# Shaping a minibinder against a MarR family regulator

A leucine near the target's N-terminus offers a greasy side chain from a loop, within reach of several binder residues. The target is a DNA-binding MarR family transcriptional regulator from Seleniivibrio, and its partner is a 78-residue minibinder.

Target sequence: MFLLKELPDKKMIKLTSADDKSVDASAVIALLGILKASGDVLVEVEKFFAKNNLSQSRYIALSVLISRPDGLFPYELADHMGISRATVSSVIKGLESSGYIITVKSGDDKRMKKISSTPEGKKIHESLLSDYYAILTGLFGVHDKKDIKTVNAVMKGISEQVLNFKNKGQI

Starting binder: SEKEELRKYYEKQMEERAKEIMKDFGVDDEDEIDALLDFVLSDDDDFDFDLDPSSGLGSILRQMRSDFKFIMSMVDRI

In silico complex, binder last:
Amino acid sequence: MFLLKELPDKKMIKLTSADDKSVDASAVIALLGILKASGDVLVEVEKFFAKNNLSQSRYIALSVLISRPDGLFPYELADHMGISRATVSSVIKGLESSGYIITVKSGDDKRMKKISSTPEGKKIHESLLSDYYAILTGLFGVHDKKDIKTVNAVMKGISEQVLNFKNKGQI
Amino acid sequence: SEKEELRKYYEKQMEERAKEIMKDFGVDDEDEIDALLDFVLSDDDDFDFDLDPSSGLGSILRQMRSDFKFIMSMVDRI
Repeated sequence: MFLLKELPDKKMIKLTSADDKSVDASAVIALLGILKASGDVLVEVEKFFAKNNLSQSRYIALSVLISRPDGLFPYELADHMGISRATVSSVIKGLESSGYIITVKSGDDKRMKKISSTPEGKKIHESLLSDYYAILTGLFGVHDKKDIKTVNAVMKGISEQVLNFKNKGQI
Repeated sequence: SEKEELRKYYEKQMEERAKEIMKDFGVDDEDEIDALLDFVLSDDDDFDFDLDPSSGLGSILRQMRSDFKFIMSMVDRI
């Protein structure tokens, strides 16, 4: 995603790619535009969560833990979220400091500690869910069903091309 | 030169954007704002600054730094 105030324009893309006939400047601009819009949405979503000492990553982690009443080890949480050990440690620390999760002992190994949601964590998660969906709905704006269908098809196509590039060893 | 003008343009754009975001997150201490701007606008990969990677503002500012490096590298190719 991009948090630039302004994207490179068509002129800049053409100047930096002048010798490469395979470059479609319109396609590059469109994909960078998707990344820019994603960044703009992220800023608004993060402002919403910050009011409750949360972030998008902390809210997702809390959602995962709520669905696992027996708790998870930190490495399991990191694996589920697709994030690094360092990032999950920061997520856990932030959620603990807000009282949304606790560390519980697990099994016979005293060094093996699971994390689980608290009643306060479940309550805040439930109370924010409707507002979170309302923000996403409002940020999408007034678009008819045809536009939404086209956007979904394009984004699905992009995701399929990423997988195709990985399968061919191009990424 | 056109390159130098573009560098100054994108540096100013990023500074303005970062200040707007910091204000929206309630950062109003000028020394803190200046330190965070130094981080965002740094092209030094070894810049030692302790941002919480799981905080909303921390993750945003790290992404802005990455994006600033990207746009500067494009300007340098001109």

Every structure and outcome here comes from computational prediction, with no affinity measured.

At the start, binder helix 3 follows the target's N-terminal segment, including that leucine, L3. Helix 1 reaches from target M12 and K5 to K47, and a binder loop meets target R58 and S90. Each variant is built on and compared with the reference, the best design so far. Edits always refer to the binder.

## 1. Y9A and I71E

Here's what Y9A with I71E does to this binder: it leaves predicted affinity about unchanged. Alanine in helix 1 gives up a hydrogen bond to target E6. Glutamate in helix 3 still touches target L4 but loses the isoleucine's contacts with P8 and M12. The contacts do not explain why these losses cost so little. Neither edit is kept.

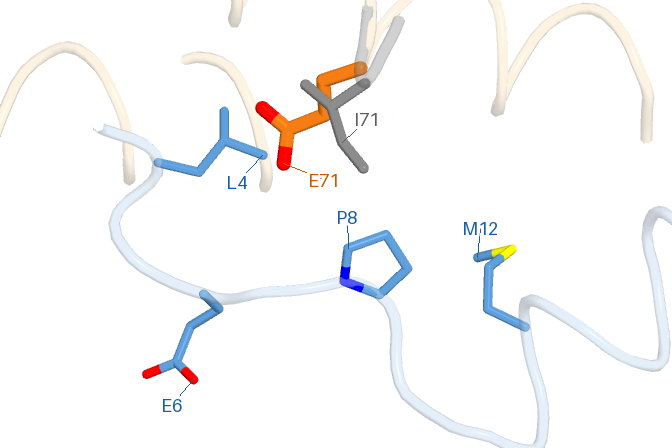
I71E near target L4, E6, P8 and M12, with the old side chain gray, the new one orange and target residues blue. Throughout, dashed lines are the polar contacts of just the one model drawn; the text follows the consensus of the predictions, so the two can differ.

## 2. Q63N

Taken alone, the Q63N variant is predicted to bind about as tightly as the reference. The shorter amide in helix 3 still touches target M1, but loses the hydrogen bond to its backbone and the contact with L3. Binder I60 and D67 also lose side-chain contacts with target L3 and L4, respectively. Glutamine's reach seems dispensable, though Q63 stays.

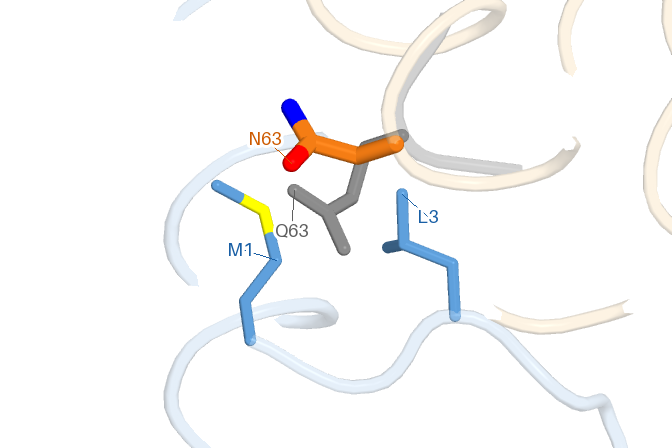
Q63N beside target M1 and L3.

## 3. F68V and F70Y

Assuming the binder acquires F68V and F70Y, the modelled complex is about as stable as before. Position 68 in helix 3 has no lasting target contact with either side chain. At 70, tyrosine rests against target F2 as phenylalanine does, so the added hydroxyl apparently offers little. The reference stands.

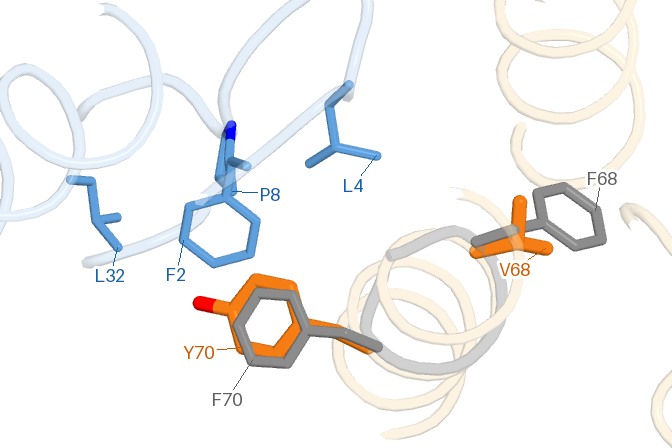
F70Y and F68V with target F2, L4, P8 and L32.

## 4. F25D and V75F

Together, F25D and V75F sharply lower predicted affinity. In the reference, binder F25 in helix 1 lies against target E46, K47 and A50, while V75 in helix 3 touches target M12. The variant cannot be placed reliably on the target. Aspartate might repel E46, or phenylalanine might crowd M12, but the effects cannot be separated. Both edits are dropped.

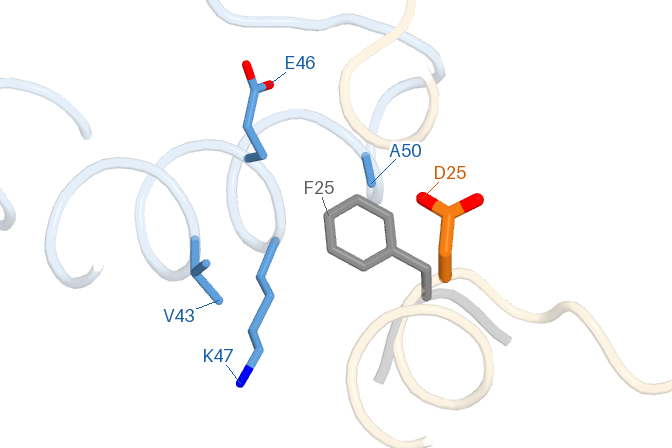
F25D with target V43, E46, K47 and A50.

## 5. D52Y

On its own, D52Y is expected to give weaker binding than the reference. The loop aspartate forms a salt bridge with target R58, whereas tyrosine finds no stable partner. Farther away, binder I78 loses touch with target L15. Losing the charge pair is the likeliest cause, and D52 stays.

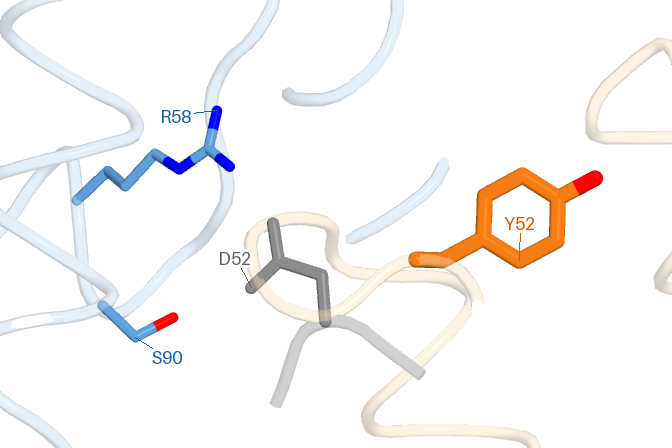
D52Y near target R58 and S90.

## 6. E20Y and I60Y

With E20Y and I60Y, the complex is predicted to be far less stable. Binder E20 in helix 1 only grazes target K5, while I60 in helix 3 nestles among target L3, V43 and E46. No trustworthy bound arrangement emerges for the variant. Tyrosine may be too bulky at 60, although E20Y could contribute. Neither is kept.

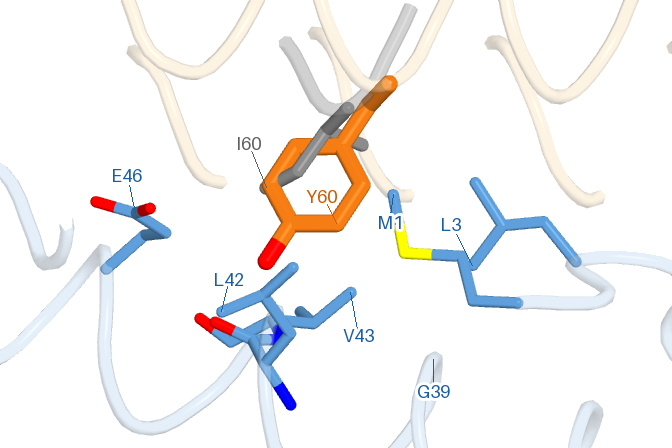
I60Y with target M1, L3, G39, L42, V43 and E46.

## 7. M64I

Here's what M64I does: it lowers predicted affinity. Both side chains reach target L3 from helix 3. Elsewhere, binder I71 trades target M12 for F2, and binder S54 loses a backbone hydrogen bond to target S57. Isoleucine branches close to the backbone and may fit less easily than flexible methionine, shifting its neighbours. M64 remains.

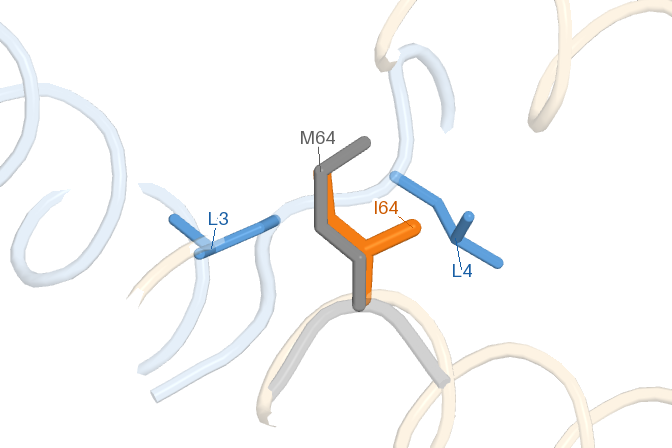
M64I beside target L3 and L4.

## 8. D67I and R77N

The variant carrying D67I and R77N is predicted to bind less tightly than the reference. Isoleucine touches target M1, F2 and L3, but its side chain cannot replace aspartate's hydrogen bond to the L3 backbone. Farther along helix 3, asparagine loses arginine's bond to the target T16 backbone. Binder Q63 also releases target M1, and binder I60 releases L3. The missing polar links plausibly matter, and both edits are discarded.

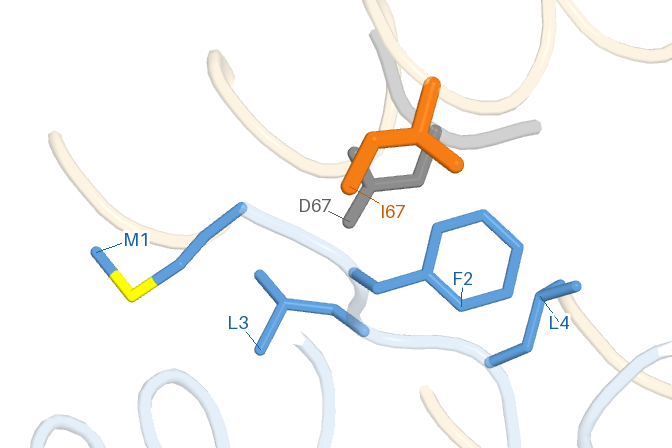
D67I with target M1, F2, L3 and L4.

## 9. D67H

Assuming the binder acquires D67H, the modelled complex is less stable. Histidine keeps a hydrogen bond to the target L3 backbone and adds one to M1, but loses contact with L4. Meanwhile binder Q63 loses its own bond to M1, and both it and binder I60 lose target L3. The ring seems to gain contacts at its neighbours' expense, and it is not kept.

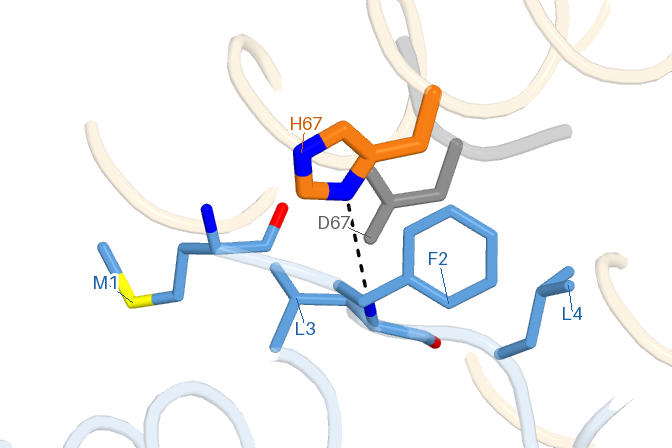
D67H with target M1, F2, L3 and L4.

## 10. R17Y

R17Y raises this binder's predicted affinity. The helix 1 arginine touches target K5 and pairs with D40, but also sits near positively charged target K36. Tyrosine gives up the salt bridge and lies against target L3, L4 and K5. Broader packing and relief from repulsion probably outweigh the lost charge pair. This variant becomes the reference.

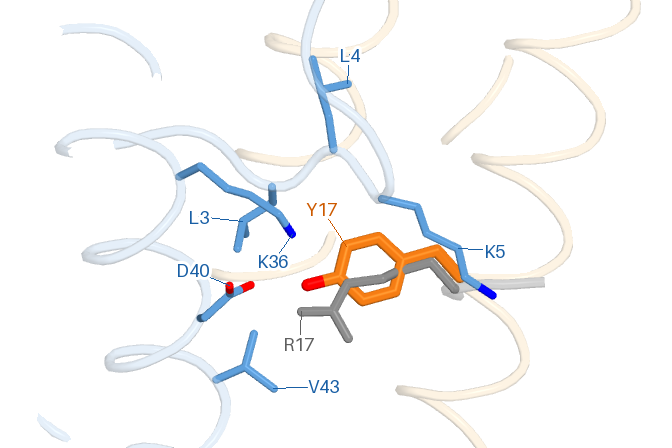
R17Y with target L3, L4, K5, K36, D40 and V43.

## 11. D24E and V75I

Taken together, D24E and V75I are expected to give about the same binding as the reference. Glutamate preserves the salt bridge to target K47 but approaches like-charged target E44. Isoleucine keeps valine's contact with target M12, and binder M74 picks up target T16. These conservative swaps appear to do much the same jobs, and neither is retained.

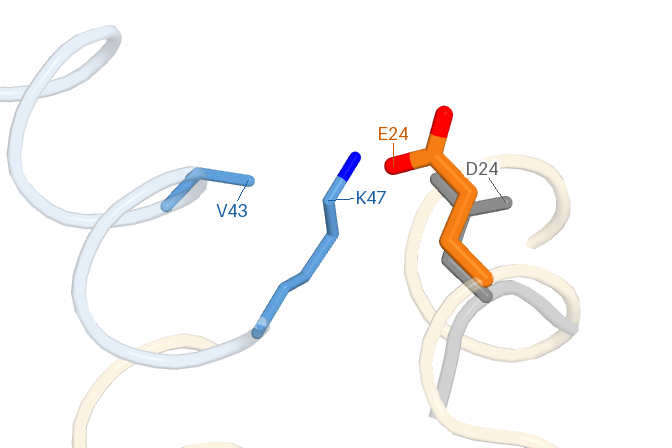
D24E near target V43 and K47.

## 12. Y17R and I71L

Given Y17R and I71L, the computed complex is less stable. Arginine regains target D40 and bonds to the L3 backbone, but again sits near K36 and lacks tyrosine's packing against L3 and L4. Leucine at 71 keeps target L4 and M12 while losing P8. Variant 10 suggests that the reversal is costly, leaving leucine's share unclear. Y17 and I71 stay.

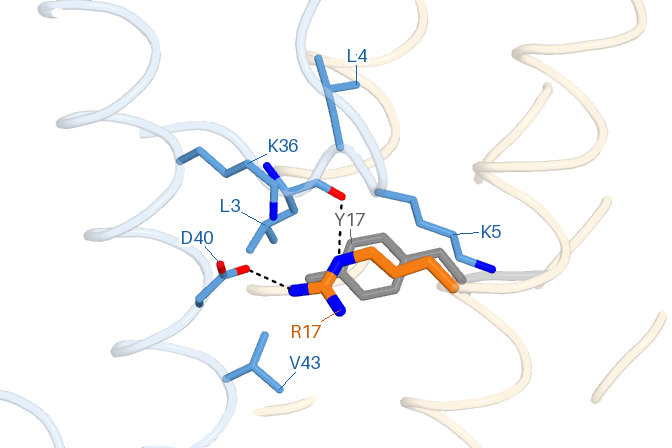
Y17R with target L3, L4, K5, K36, D40 and V43.

## 13. I60L and D67S

Here's what I60L with D67S does: it raises predicted affinity. Leucine keeps target L3, V43 and E46 and also reaches L42. Serine preserves the hydrogen bond to the target L3 backbone, while its packing shifts from F2 and L4 to L3 and L4. Elsewhere, gains include a salt bridge from binder E20 to target K5. Either edit could be improving the fit, and both enter the reference.

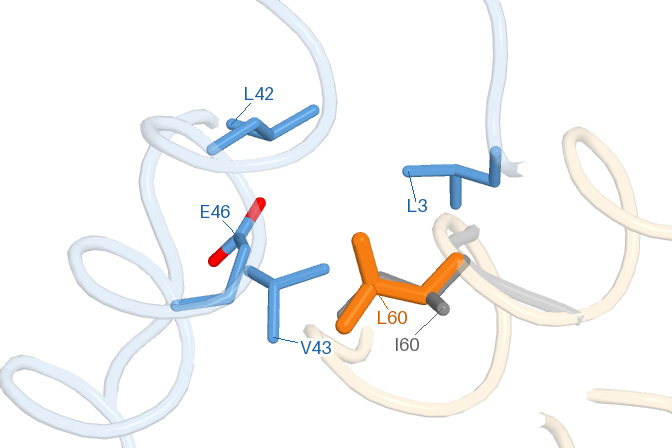
I60L among target L3, L42, V43 and E46.

## 14. Y10W and F70Y

The Y10W and F70Y variant is modelled to bind about as tightly as the reference. Tryptophan in helix 1 extends tyrosine's contact with target M12 to E6, L7 and P8, while position 70 still meets target F2. Losses elsewhere, including the salt bridge from binder E16 to target K5, may offset the larger footprint. The reference is unchanged.

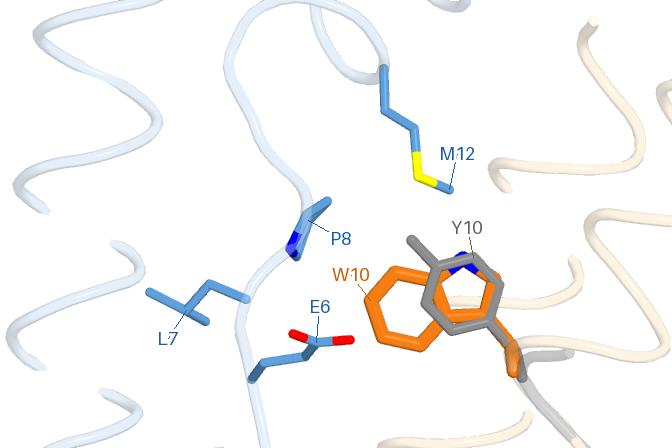
Y10W with target E6, L7, P8 and M12.

## 15. L6Y and S59T

Once the binder acquires L6Y and S59T, the complex is predicted to be more stable. Leucine at 6 has no lasting target contact, whereas tyrosine reaches target M12, which binder M74 now leaves. Nearby in helix 1, E2 gains a salt bridge to target K11. In helix 3, serine at 59 only brushes target E46, and threonine brushes L42 as well. The contacts point toward the tyrosine, but no variant isolates it. Both edits are carried forward.

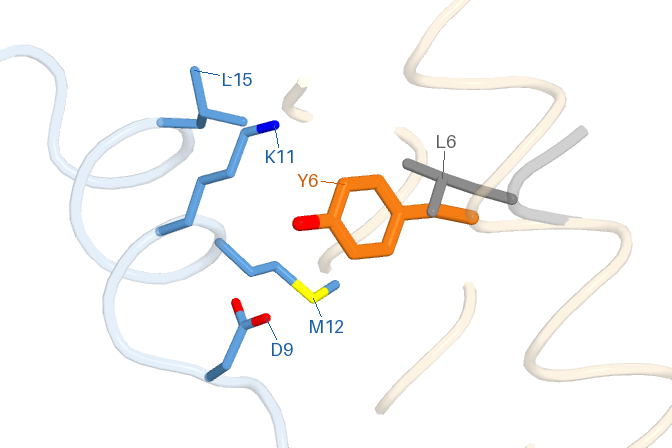
L6Y near target D9, K11, M12 and L15.

## 16. Y9R

Y9R leaves predicted affinity about where it is. Tyrosine's hydrogen bond and packing with target E6 give way to a salt bridge, and binder Q13 gains hydrogen bonds to the target backbone at K5 and E6. Alongside variant 1, this suggests a tolerant position. Y9 stays.

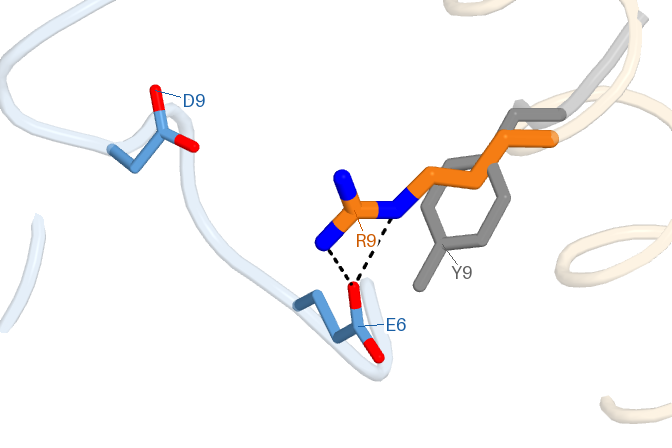
Y9R near target E6 and D9.

## 17. D52L and L60I

The variant with D52L and L60I is expected to bind far less tightly than the reference. Leucine at 52 loses the salt bridge to target R58. Its loop neighbours loosen too: P53 leaves target S90, and S54 loses backbone hydrogen bonds to target S55 and S57. Isoleucine at 60 gives up target L42. The result fits an anchoring role for D52, as in variant 5, although both edits may contribute. Neither is kept.

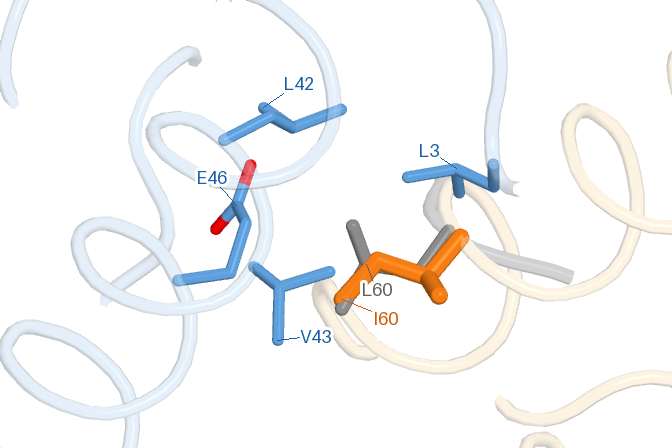
L60I among target L3, L42, V43 and E46.

## What this target wants

The best design is variant 15, which carries L6Y, R17Y, S59T, I60L and D67S. Its interface is confidently modelled, and its predicted binding is far better than the starting binder's.

Final binder: SEKEEYRKYYEKQMEEYAKEIMKDFGVDDEDEIDALLDFVLSDDDDFDFDLDPSSGLGTLLRQMRSSFKFIMSMVDRI

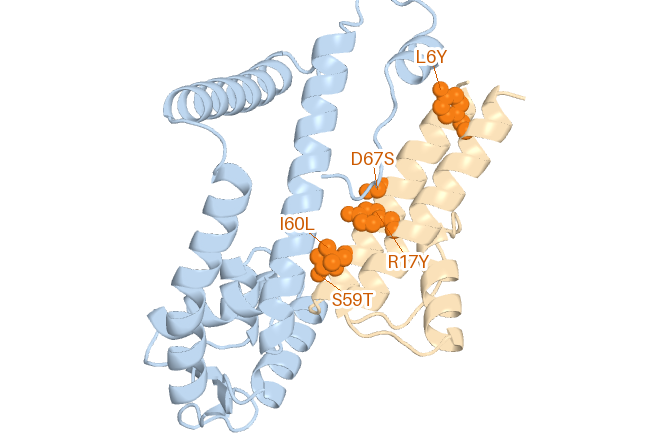
The final complex, with the target pale blue, the binder pale orange and side chains that differ from the start as orange spheres.

The predictions favor a close, uncharged fit around target L3: tyrosine at binder position 17, flexible methionine at 64, and leucine at 60 combined with a small hydrogen-bonding serine at 67. They also favor aspartate at binder 52 facing target R58, beside the hydrogen bonds of binder S54. Tyrosine at 6, reaching target M12, is favored together with threonine at 59. Binder F25 seems worth preserving against target E46, K47 and A50, though that evidence also comes from paired edits.

The predictions disfavor replacing the acid at binder 52 with a hydrophobic side chain, placing arginine at 17, or using isoleucine at 64 or histidine at 67. Paired edits add caution about aromatic bulk at 60 or 75 and isoleucine at 67. The changes tried at 9, 10, 24, 63, 68 and 70 appear tolerated without benefit, so an added contact is best judged alongside what its neighbours lose.